Mutations in a minibinder modelled against ThiED

Target, the bacterial thiamine biosynthesis protein ThiED (possibly a single domain): MSQISSTNSNPNSNPNQPLRPRVLSIAGTDPTGGAGAQADLKSIMAAGGYGMSVITALVAQNTQGVREIHTPPLDFLRAQLDSVFDDVTVDAVKIGMLGDTQTIQTVRDYLQNHQVTTVLDPVAVASSGDRLLTADAEDALRDFAAASSVVTPNLPELALLTKTDIASSEQDAVDIAAKWARETDTTVIVKLGHLAGPEAGNIAVSPNGQTHKVSSPRVETKNTHGTGCSLSSALATRLGAGDSLENALEWSTKWLNEAIANADKLLVGQGHGPVDHSVRLF

Starting binder: EKDYSEEFTKKFKEFQKEAKEELKKKSKDSKDSKDGGLTESEFYVNYAFLYIQWLDEMWDEGFYFQYY

Co-folded model of the target and the binder:
């Protein structure tokens, strides 16, 4: 019987093609698992990837706030990056919390020497309301974002990146993003969840002016901790798998909407709780 | 109610005006005094901070939203 061998060859069994995209998260921690590197790894796994993690800061946080931040020395950050890049071919990188100017510059300089797709979540303020970016780091974050393949700002982060007012409408956000995307040759994913109305979603704005909108129904819940980390990590994973930008955004947006819709059942913490990264697994 | 979008937009524009006035005053104080106003390089992190606080207030007033 030879049907296990030649007649049933799977094109995806090529030994030089990885089964799963190998995706690196560069972010701070959340020991309660809802955001940060923890959410990144869960989201990469949910999106079909093999997740890896480099820690920029040990952030003692939970669903109610940030208690302490311990930033390791820059040589240790480089040692983590070397440990990954010396041994593993990386298919995509998701970048979350960078925290300060020196960390931003160190990671940017490192990644310039590696031709890999990068997705930056330009985190400045946690959903708990705690500042995560030092005030003097705004320009360094803008330079990093302009060097990225894709950036995923919410509305105040878009304003930070572009030095504009916080957009009050979808059209204003798209116009601001399109100008910046053209000037920097960087794709912008504008996150629209903060606008009022029956639908939420995300809009990809490409440097050539093309847009692609993915809508989802709004879910009435406070349990949205880590949604930025989860979206950007899932998006990076689908891009690392070879999906088009449009398909990657479609998958990640709809997956995240399902994760949010099931968040209230998790009962993790007493603040804004996490989303259900396992929503499609069980 | 689900008809909040016009009311939300009006409140958002009020927030924008008030937040920018507050941050502008702190920026001027920084230039004219050593009492710790905002520098231009600190404007947008602080704007984002005020915005997140404002979103919490909107939630308590009965508006809701997804993603931060």
């Amino acid at each position: 019987m030879s049907q296990i061998s030649s007649t049933n060859s799977n094109p995806n069994s090529n030994p030089n093609q990885p089964l799963r995209p190998r995706v690196l998260s560069i972010a701070g921690t959340d020991p309660t698992g809802g955001a940060g590197a923890q959410a990144d790894l869960k989201s990469i796994m949910a999106a079909g990837g093999y997740g890896m993690s480099v820690i920029t800061a040990l952030v003692a946080q939970n669903t109610q706030g940030v208690r302490e931040i311990h930033t390791p020395p820059l040589d240790f950050l480089r040692a983590q990056l070397d440990s990954v890049f010396d041994d593993v071919t990386v298919d995509a990188v998701k970048i979350g919390m960078l925290g300060d100017t020196q960390t931003i510059q160190t990671v940017r300089d490192y990644l310039q020497n590696h031709q890999v797709t990068t997705v930056l979540d330009p985190v400045a303020v946690a959903s708990s309301g705690d500042r995560l970016l030092t005030a003097d780091a705004e320009d360094a974050l803008r330079d990093f974002a302009a060097a990225s393949s894709v950036v995923t700002p919410n509305l105040p982060e878009l304003a930070l990146l572009t030095k504009t007012d916080i957009a009050s409408s979808e059209q204003d956000a798209v116009d601001i993003a399109a100008k910046w995307a053209r000037e920097t040759d960087t794709t912008v994913i504008v996150k629209l969840g903060h606008l009022a109305g029956p639908e939420a979603g995300n809009i990809a704005v490409s440097p050539n002016g093309q847009t692609h909108k993915v809508s989802s129904p709004r879910v009435e819940t406070k349990n949205t901790h880590g949604t930025g980390c989860s979206l950007s990590s899932a998006l990076a994973t689908r891009l690392g798998a070879g999906d088009s930008l449009e398909n990657a955004l479609e998958w990640s947006t709809k997956w995240l909407n399902e994760a949010i819709a099931n968040a209230d059942k998790l009962l993790v913490g007493q603040g804004h709780g996490p989303v259900d990264h396992s929503v499609r697994l069980f | 109610e689900k008809d909040y979008s016009e009311e939300f937009t009006k409140k958002f524009k009020e927030f924008q005006k008030e937040a920018k006035e507050e941050l502008k005053k702190k920026s001027k104080d920084s230039k004219d005094s050593k009492d710790g106003g905002l520098t231009e390089s600190e404007f947008y992190v602080n704007y984002a901070f005020l915005y997140i606080q404002w979103l919490d207030e909107m939630w308590d007033e009965g508006f809701y939203f997804q993603y931060y």

The site is mostly loops. Binder helix 1 lies along target residues 165–168 and Ala196, helix 3 runs from Arg131 and Glu138 past Pro156 to His194, and the C-terminal tail meets Gly193 and residues 218–220. Residues numbered up to 68 are the binder's; higher numbers are the target's. All structures and outcomes are computed, not measured. Each mutant is compared with its parent, the best design so far.

1. For Phe49Tyr, Ile52Phe and Tyr64Gln, the call is unchanged predicted binding. Tyr49 keeps Arg131 and adds Gly129, Phe52 extends from Val125 to Pro156 and His194, and Gln64 gains a backbone hydrogen bond to Arg218. The backbone of Tyr68 loses its bond to Asn154. The extra packing brings no net benefit, and the parent stays.

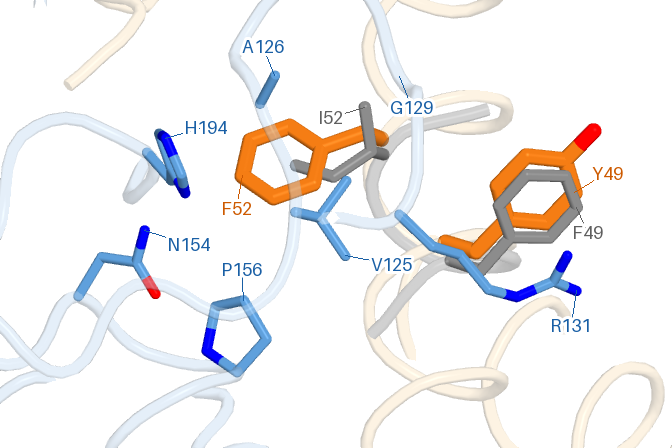
Ile52Phe and Phe49Tyr near Val125, Arg131 and Pro156, with old side chains gray, new ones orange and target residues blue. Only one of the repeated predictions is pictured each time, with dashes for its possible hydrogen bonds; the text counts only contacts that most of the models share.

2. Phe12Trp with Phe65Trp is computed to be negative for binding. Trp12 still covers Ile166, Ala167 and Ser168, and Trp65 still meets His194, but the hydrogen bonds from Tyr47 to Asp165 and Tyr51 to His194 disappear. The larger rings may displace these neighbours. The parent is kept.

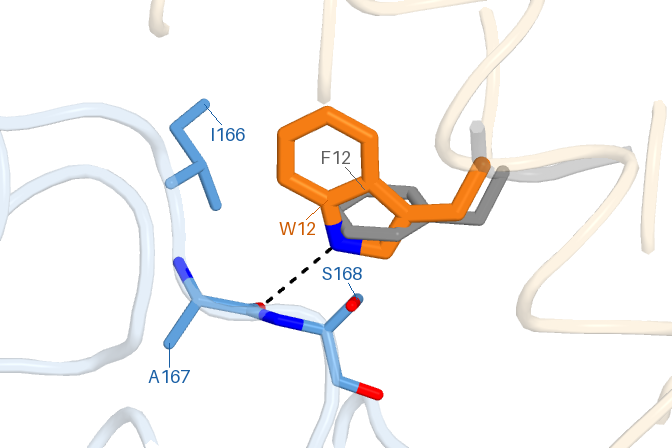
Phe12Trp beside target Ile166, Ala167 and Ser168.

3. With Gln16Tyr and Tyr67Ala installed, the mutant is predicted to be a far inferior binder. Tyr16 keeps the hydrogen bond to Asp165 but loses glutamine's bond to the Ile166 backbone, and Tyr47 also loses its bond to Asp165. Position 67 only grazes the target before and after. Crowding near Asp165 is plausible, but either mutation could be responsible, and both are dropped.

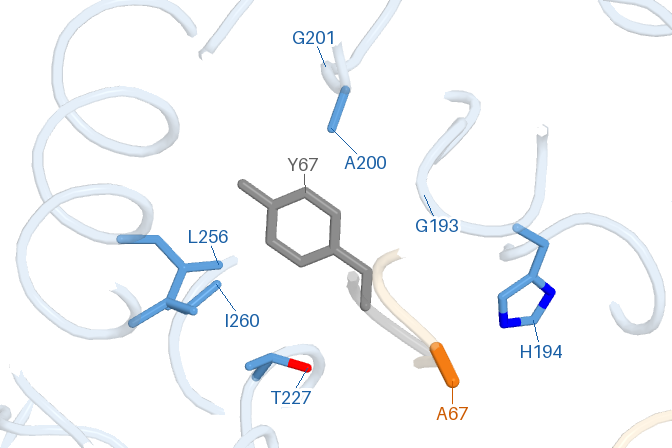
Tyr67Ala near target Gly193, His194 and Thr227.

4. With Tyr47Glu and Tyr51Trp, the binder is expected to grip much worse, and it cannot be placed reliably. In the parent, which stays, both tyrosines rest on Ile166, while Tyr47 hydrogen-bonds to Asp165 and Tyr51 to His194. Glutamate could repel Asp165, and tryptophan may fit poorly between Pro156 and His194.

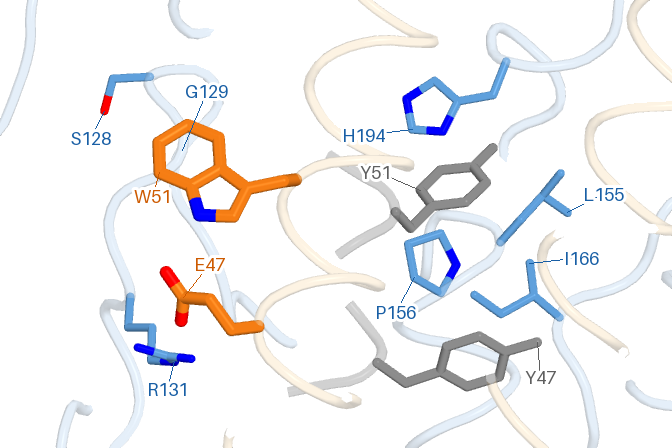
Tyr51Trp and Tyr47Glu laid onto the parent's pose, near target Pro156, Ile166 and His194.

5. Tyr64Asn with Gln66Asp rates as neutral for predicted binding. Asn64 gives up the packing on Glu220. Asp66 keeps the backbone bond to Gly193 and trades glutamine's Val219 contacts for a salt bridge with Arg218. Gains and losses appear to cancel, and the parent stays.

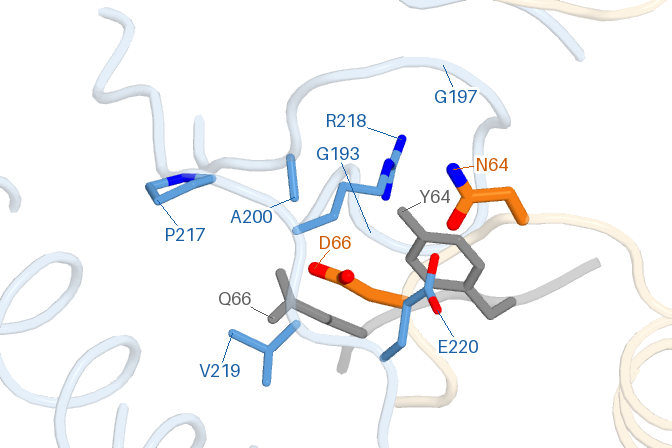
Gln66Asp and Tyr64Asn near target Gly193, Arg218, Val219 and Glu220.

6. After Phe49Ile and Tyr64Arg, the binder shows a predicted gain in affinity. Position 49 moves from Arg131 to Val125, a natural partner for an aliphatic side chain. Arg64 packs on Glu220 as tyrosine did, now with a complementary charge. Gln66 shifts from Arg218 to Ala200, and Tyr67 reaches Lys222. Either mutation may explain the gain, and this mutant becomes the parent.

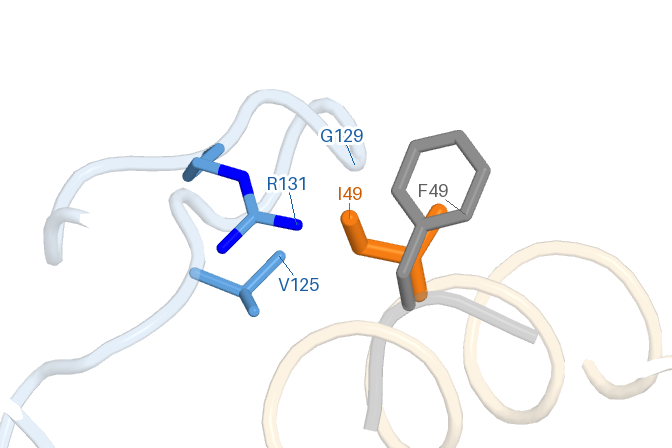
Phe49Ile beside target Val125, Gly129 and Arg131.

7. For Phe8Glu and Tyr68Leu, the call is lower predicted binding. Glu8 largely withdraws from Ala196, which the ring had covered. Leu68 exchanges packing on Lys191 and His194 for Thr227 and Ile260. The Gln66 backbone bond to Gly193 and the Asp60 salt bridge to Lys222 are lost, suggesting a less well seated tail. Neither mutation is kept.

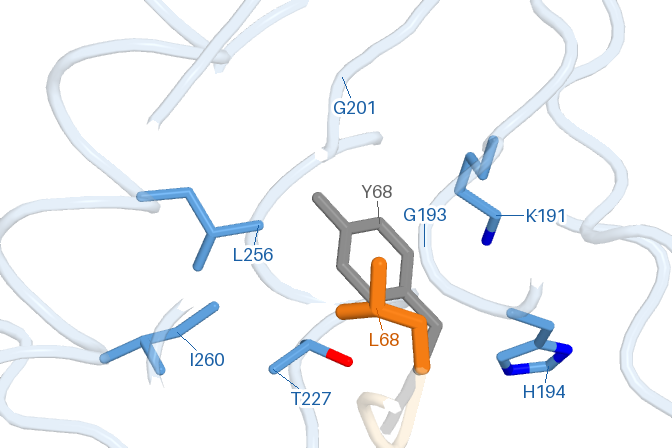
Tyr68Leu among target Lys191, His194, Thr227 and Ile260.

8. Computed against the parent, Phe12His with Asp60Trp is negative for binding. His12 swaps packing on Ala167 for a hydrogen bond to its backbone, while uncharged Trp60 forfeits the Lys222 salt bridge. As with Trp12, the Tyr47 and Tyr51 hydrogen bonds vanish, hinting that phenylalanine best supports this region. The parent stays.

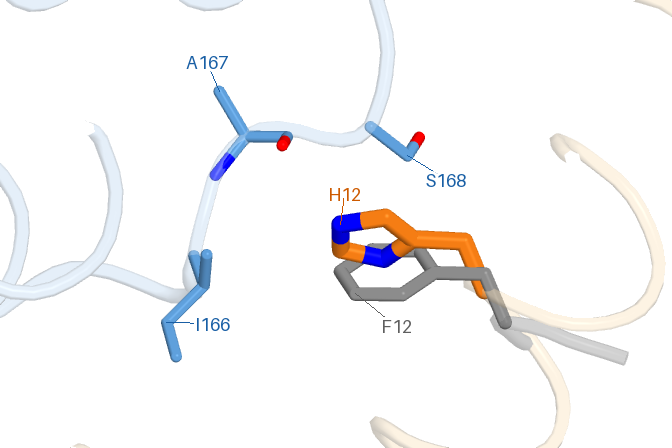
Phe12His beside target Ile166, Ala167 and Ser168.

9. With Phe43Leu and Asp60Tyr installed, the mutant is predicted to be an inferior binder. Phe43 only brushed Glu138, and neither new residue holds a lasting contact. The Lys222 salt bridge goes, the pose shifts, and Trp59 leaves Glu220. Both aromatic replacements of Asp60 thus accompany a decline, although neither is tested alone. The parent is kept.

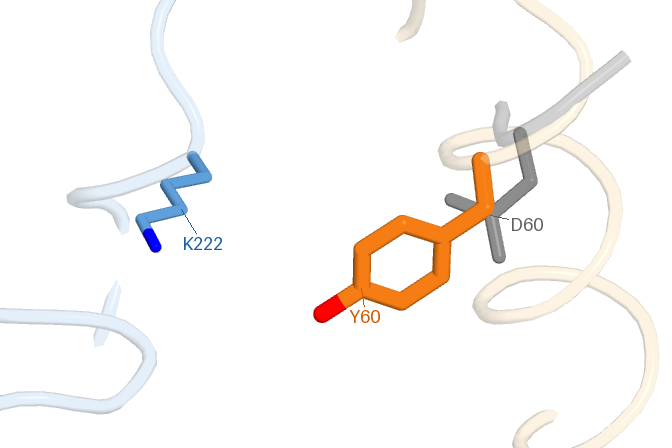
Asp60Tyr near target Lys222.

10. With Tyr51Leu and Ile52Arg, the binder is expected to grip about as well as the parent, which stays. Leu51 retains the packing on Pro156, Ile166 and His194 but cannot hydrogen-bond to the histidine. Arg52 leaves Val125 and Gly129 to bond with the Ser127 backbone and His272, possibly compensating.

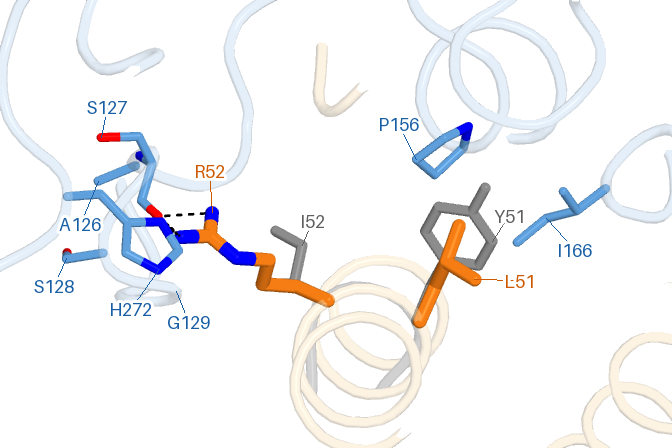
Tyr51Leu and Ile52Arg near target Ser127, Pro156, Ile166 and His272.

11. Glu42Lys with Tyr47Phe rates as a large loss for predicted binding, with no dependable pose. In the parent, Glu42 rests on Ala135 and Tyr47 hydrogen-bonds to Asp165. The mutant reverses the charge of the first and removes the hydroxyl of the second. This pair alone cannot separate the effects, and both are dropped.

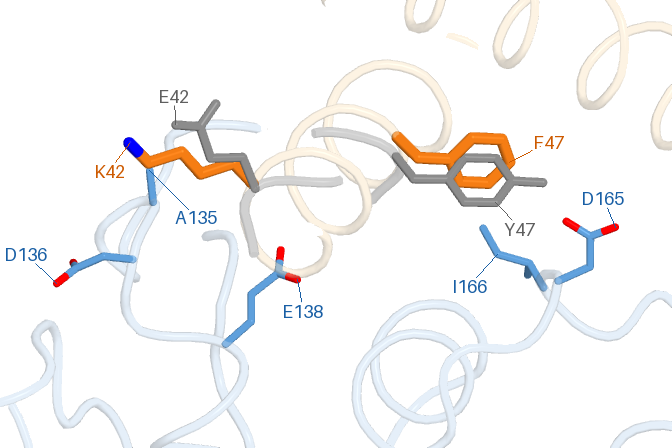
Tyr47Phe and Glu42Lys laid onto the parent's pose, near target Ala135, Asp165 and Ile166.

12. After Val45Asp and Tyr68Gln, the binder shows predicted parity with the parent, which stays. Asp45 gains a salt bridge to Arg131 but loses Leu133 and sits close to the like-charged Glu138, probably an even trade. Gln68 replaces much of the ring's packing with hydrogen bonds involving Asn154 and Gly193.

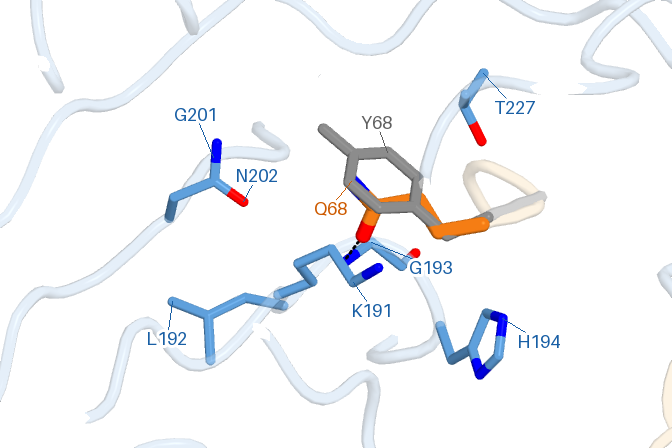
Tyr68Gln near target Lys191, Gly193 and His194.

13. For Ser5Glu and Glu42Lys, the call is flat predicted binding, so the parent stays. Glu5 packs on Ala196, which serine only grazed, and Lys42 rests on Ala135 as glutamate did. Since Lys42 is tolerated here, the lost Tyr47 hydroxyl is the likelier cause of the decline in mutant 11.

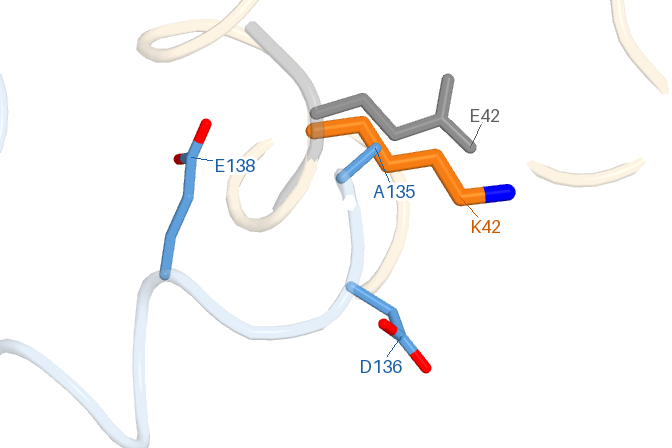
Glu42Lys near target Ala135, Asp136 and Glu138.

14. Gln16Ser with Tyr68Asn is computed to be positive for binding. Ser16 loses glutamine's bond to the Ile166 backbone, and Tyr47 loses its bond to Asp165. Asn68 gives up the ring's packing but adds a side-chain hydrogen bond to His194 and a backbone bond to Asn154, while Arg64 forms a salt bridge with Glu220. A better anchored tail may outweigh the losses. This mutant becomes the parent.

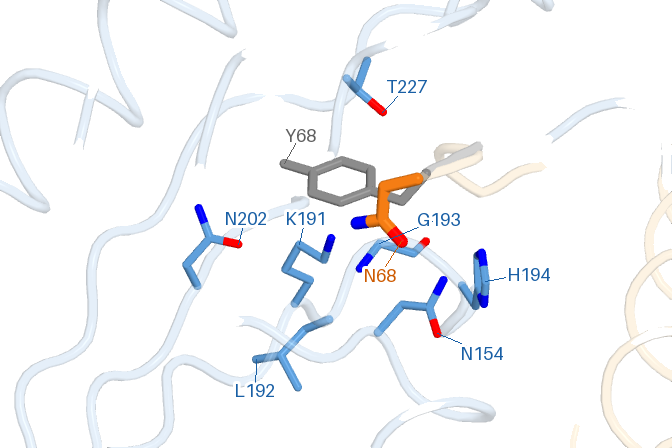
Tyr68Asn near target Asn154, Gly193 and His194.

15. With Ser5Asp, Asn46Glu and Ile52Lys installed, the mutant is predicted to be a superior binder. Asp5 packs on Ala196, and Lys52 trades Val125 for a hydrogen bond to the Ser127 backbone. Glu46 loses asparagine's bond to Arg131 despite its complementary charge. Phe12 also reaches Leu155, His194 and Leu195, which may contribute, but no single mutation can be credited. All three are kept.

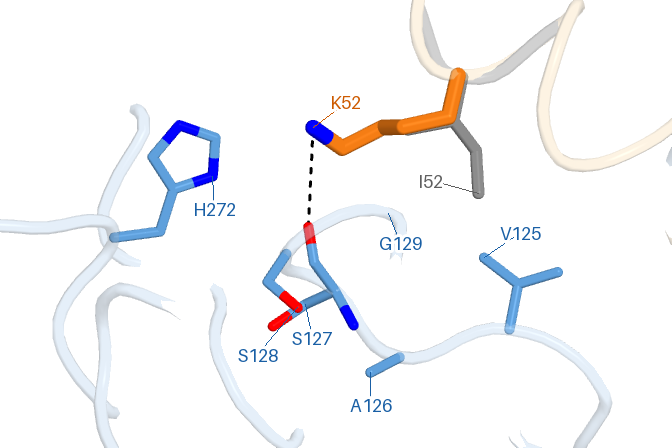
Ile52Lys near target Val125, Ser127 and His272.

Mutant 15 is the best design overall, with a confidently modelled interface and far better predicted binding than the start. It carries Ser5Asp, Gln16Ser, Asn46Glu, Phe49Ile, Ile52Lys, Tyr64Arg and Tyr68Asn.

Final binder: EKDYDEEFTKKFKEFSKEAKEELKKKSKDSKDSKDGGLTESEFYVEYAILYKQWLDEMWDEGFRFQYN

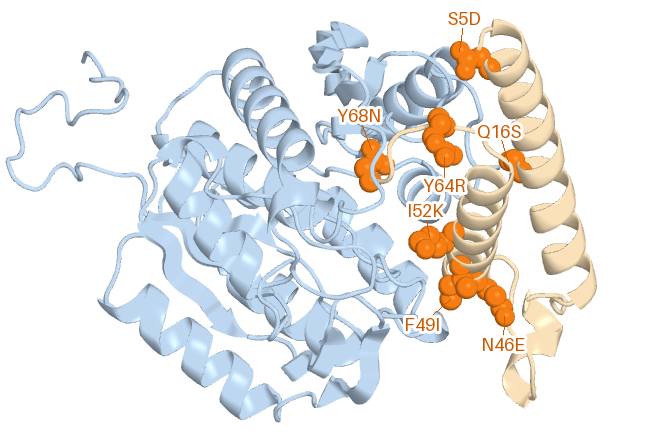
The final complex, with the target pale blue, the binder pale orange and side chains that differ from the start as orange spheres.

The predictions favor a ring-rich core around target Ile166 and His194, though most positions are tested only in combination. Binder Phe12 and Tyr47 appear hardest to replace. The Tyr47 hydroxyl seems to matter even though its partner can change: in the final model, both Tyr47 and Ser16 bond to the Ile166 backbone. Position 51 takes tyrosine or leucine against Pro156. Nearby, the predictions favor isoleucine at 49 against Val125 and lysine at 52 reaching Ser127, while Phe8 covers Ala196.

Toward the tail, they favor complementary charges, with Asp60 facing Lys222 and Arg64 near Glu220. Gln66 and a small polar residue at 68 supply hydrogen bonds to Gly193, His194 and Asn154. The predictions argue against replacing Phe12 or Tyr47 and, less conclusively, against extra bulk at 16, 51 or 65, aromatics at 60, and glutamate at 8 paired with leucine at 68.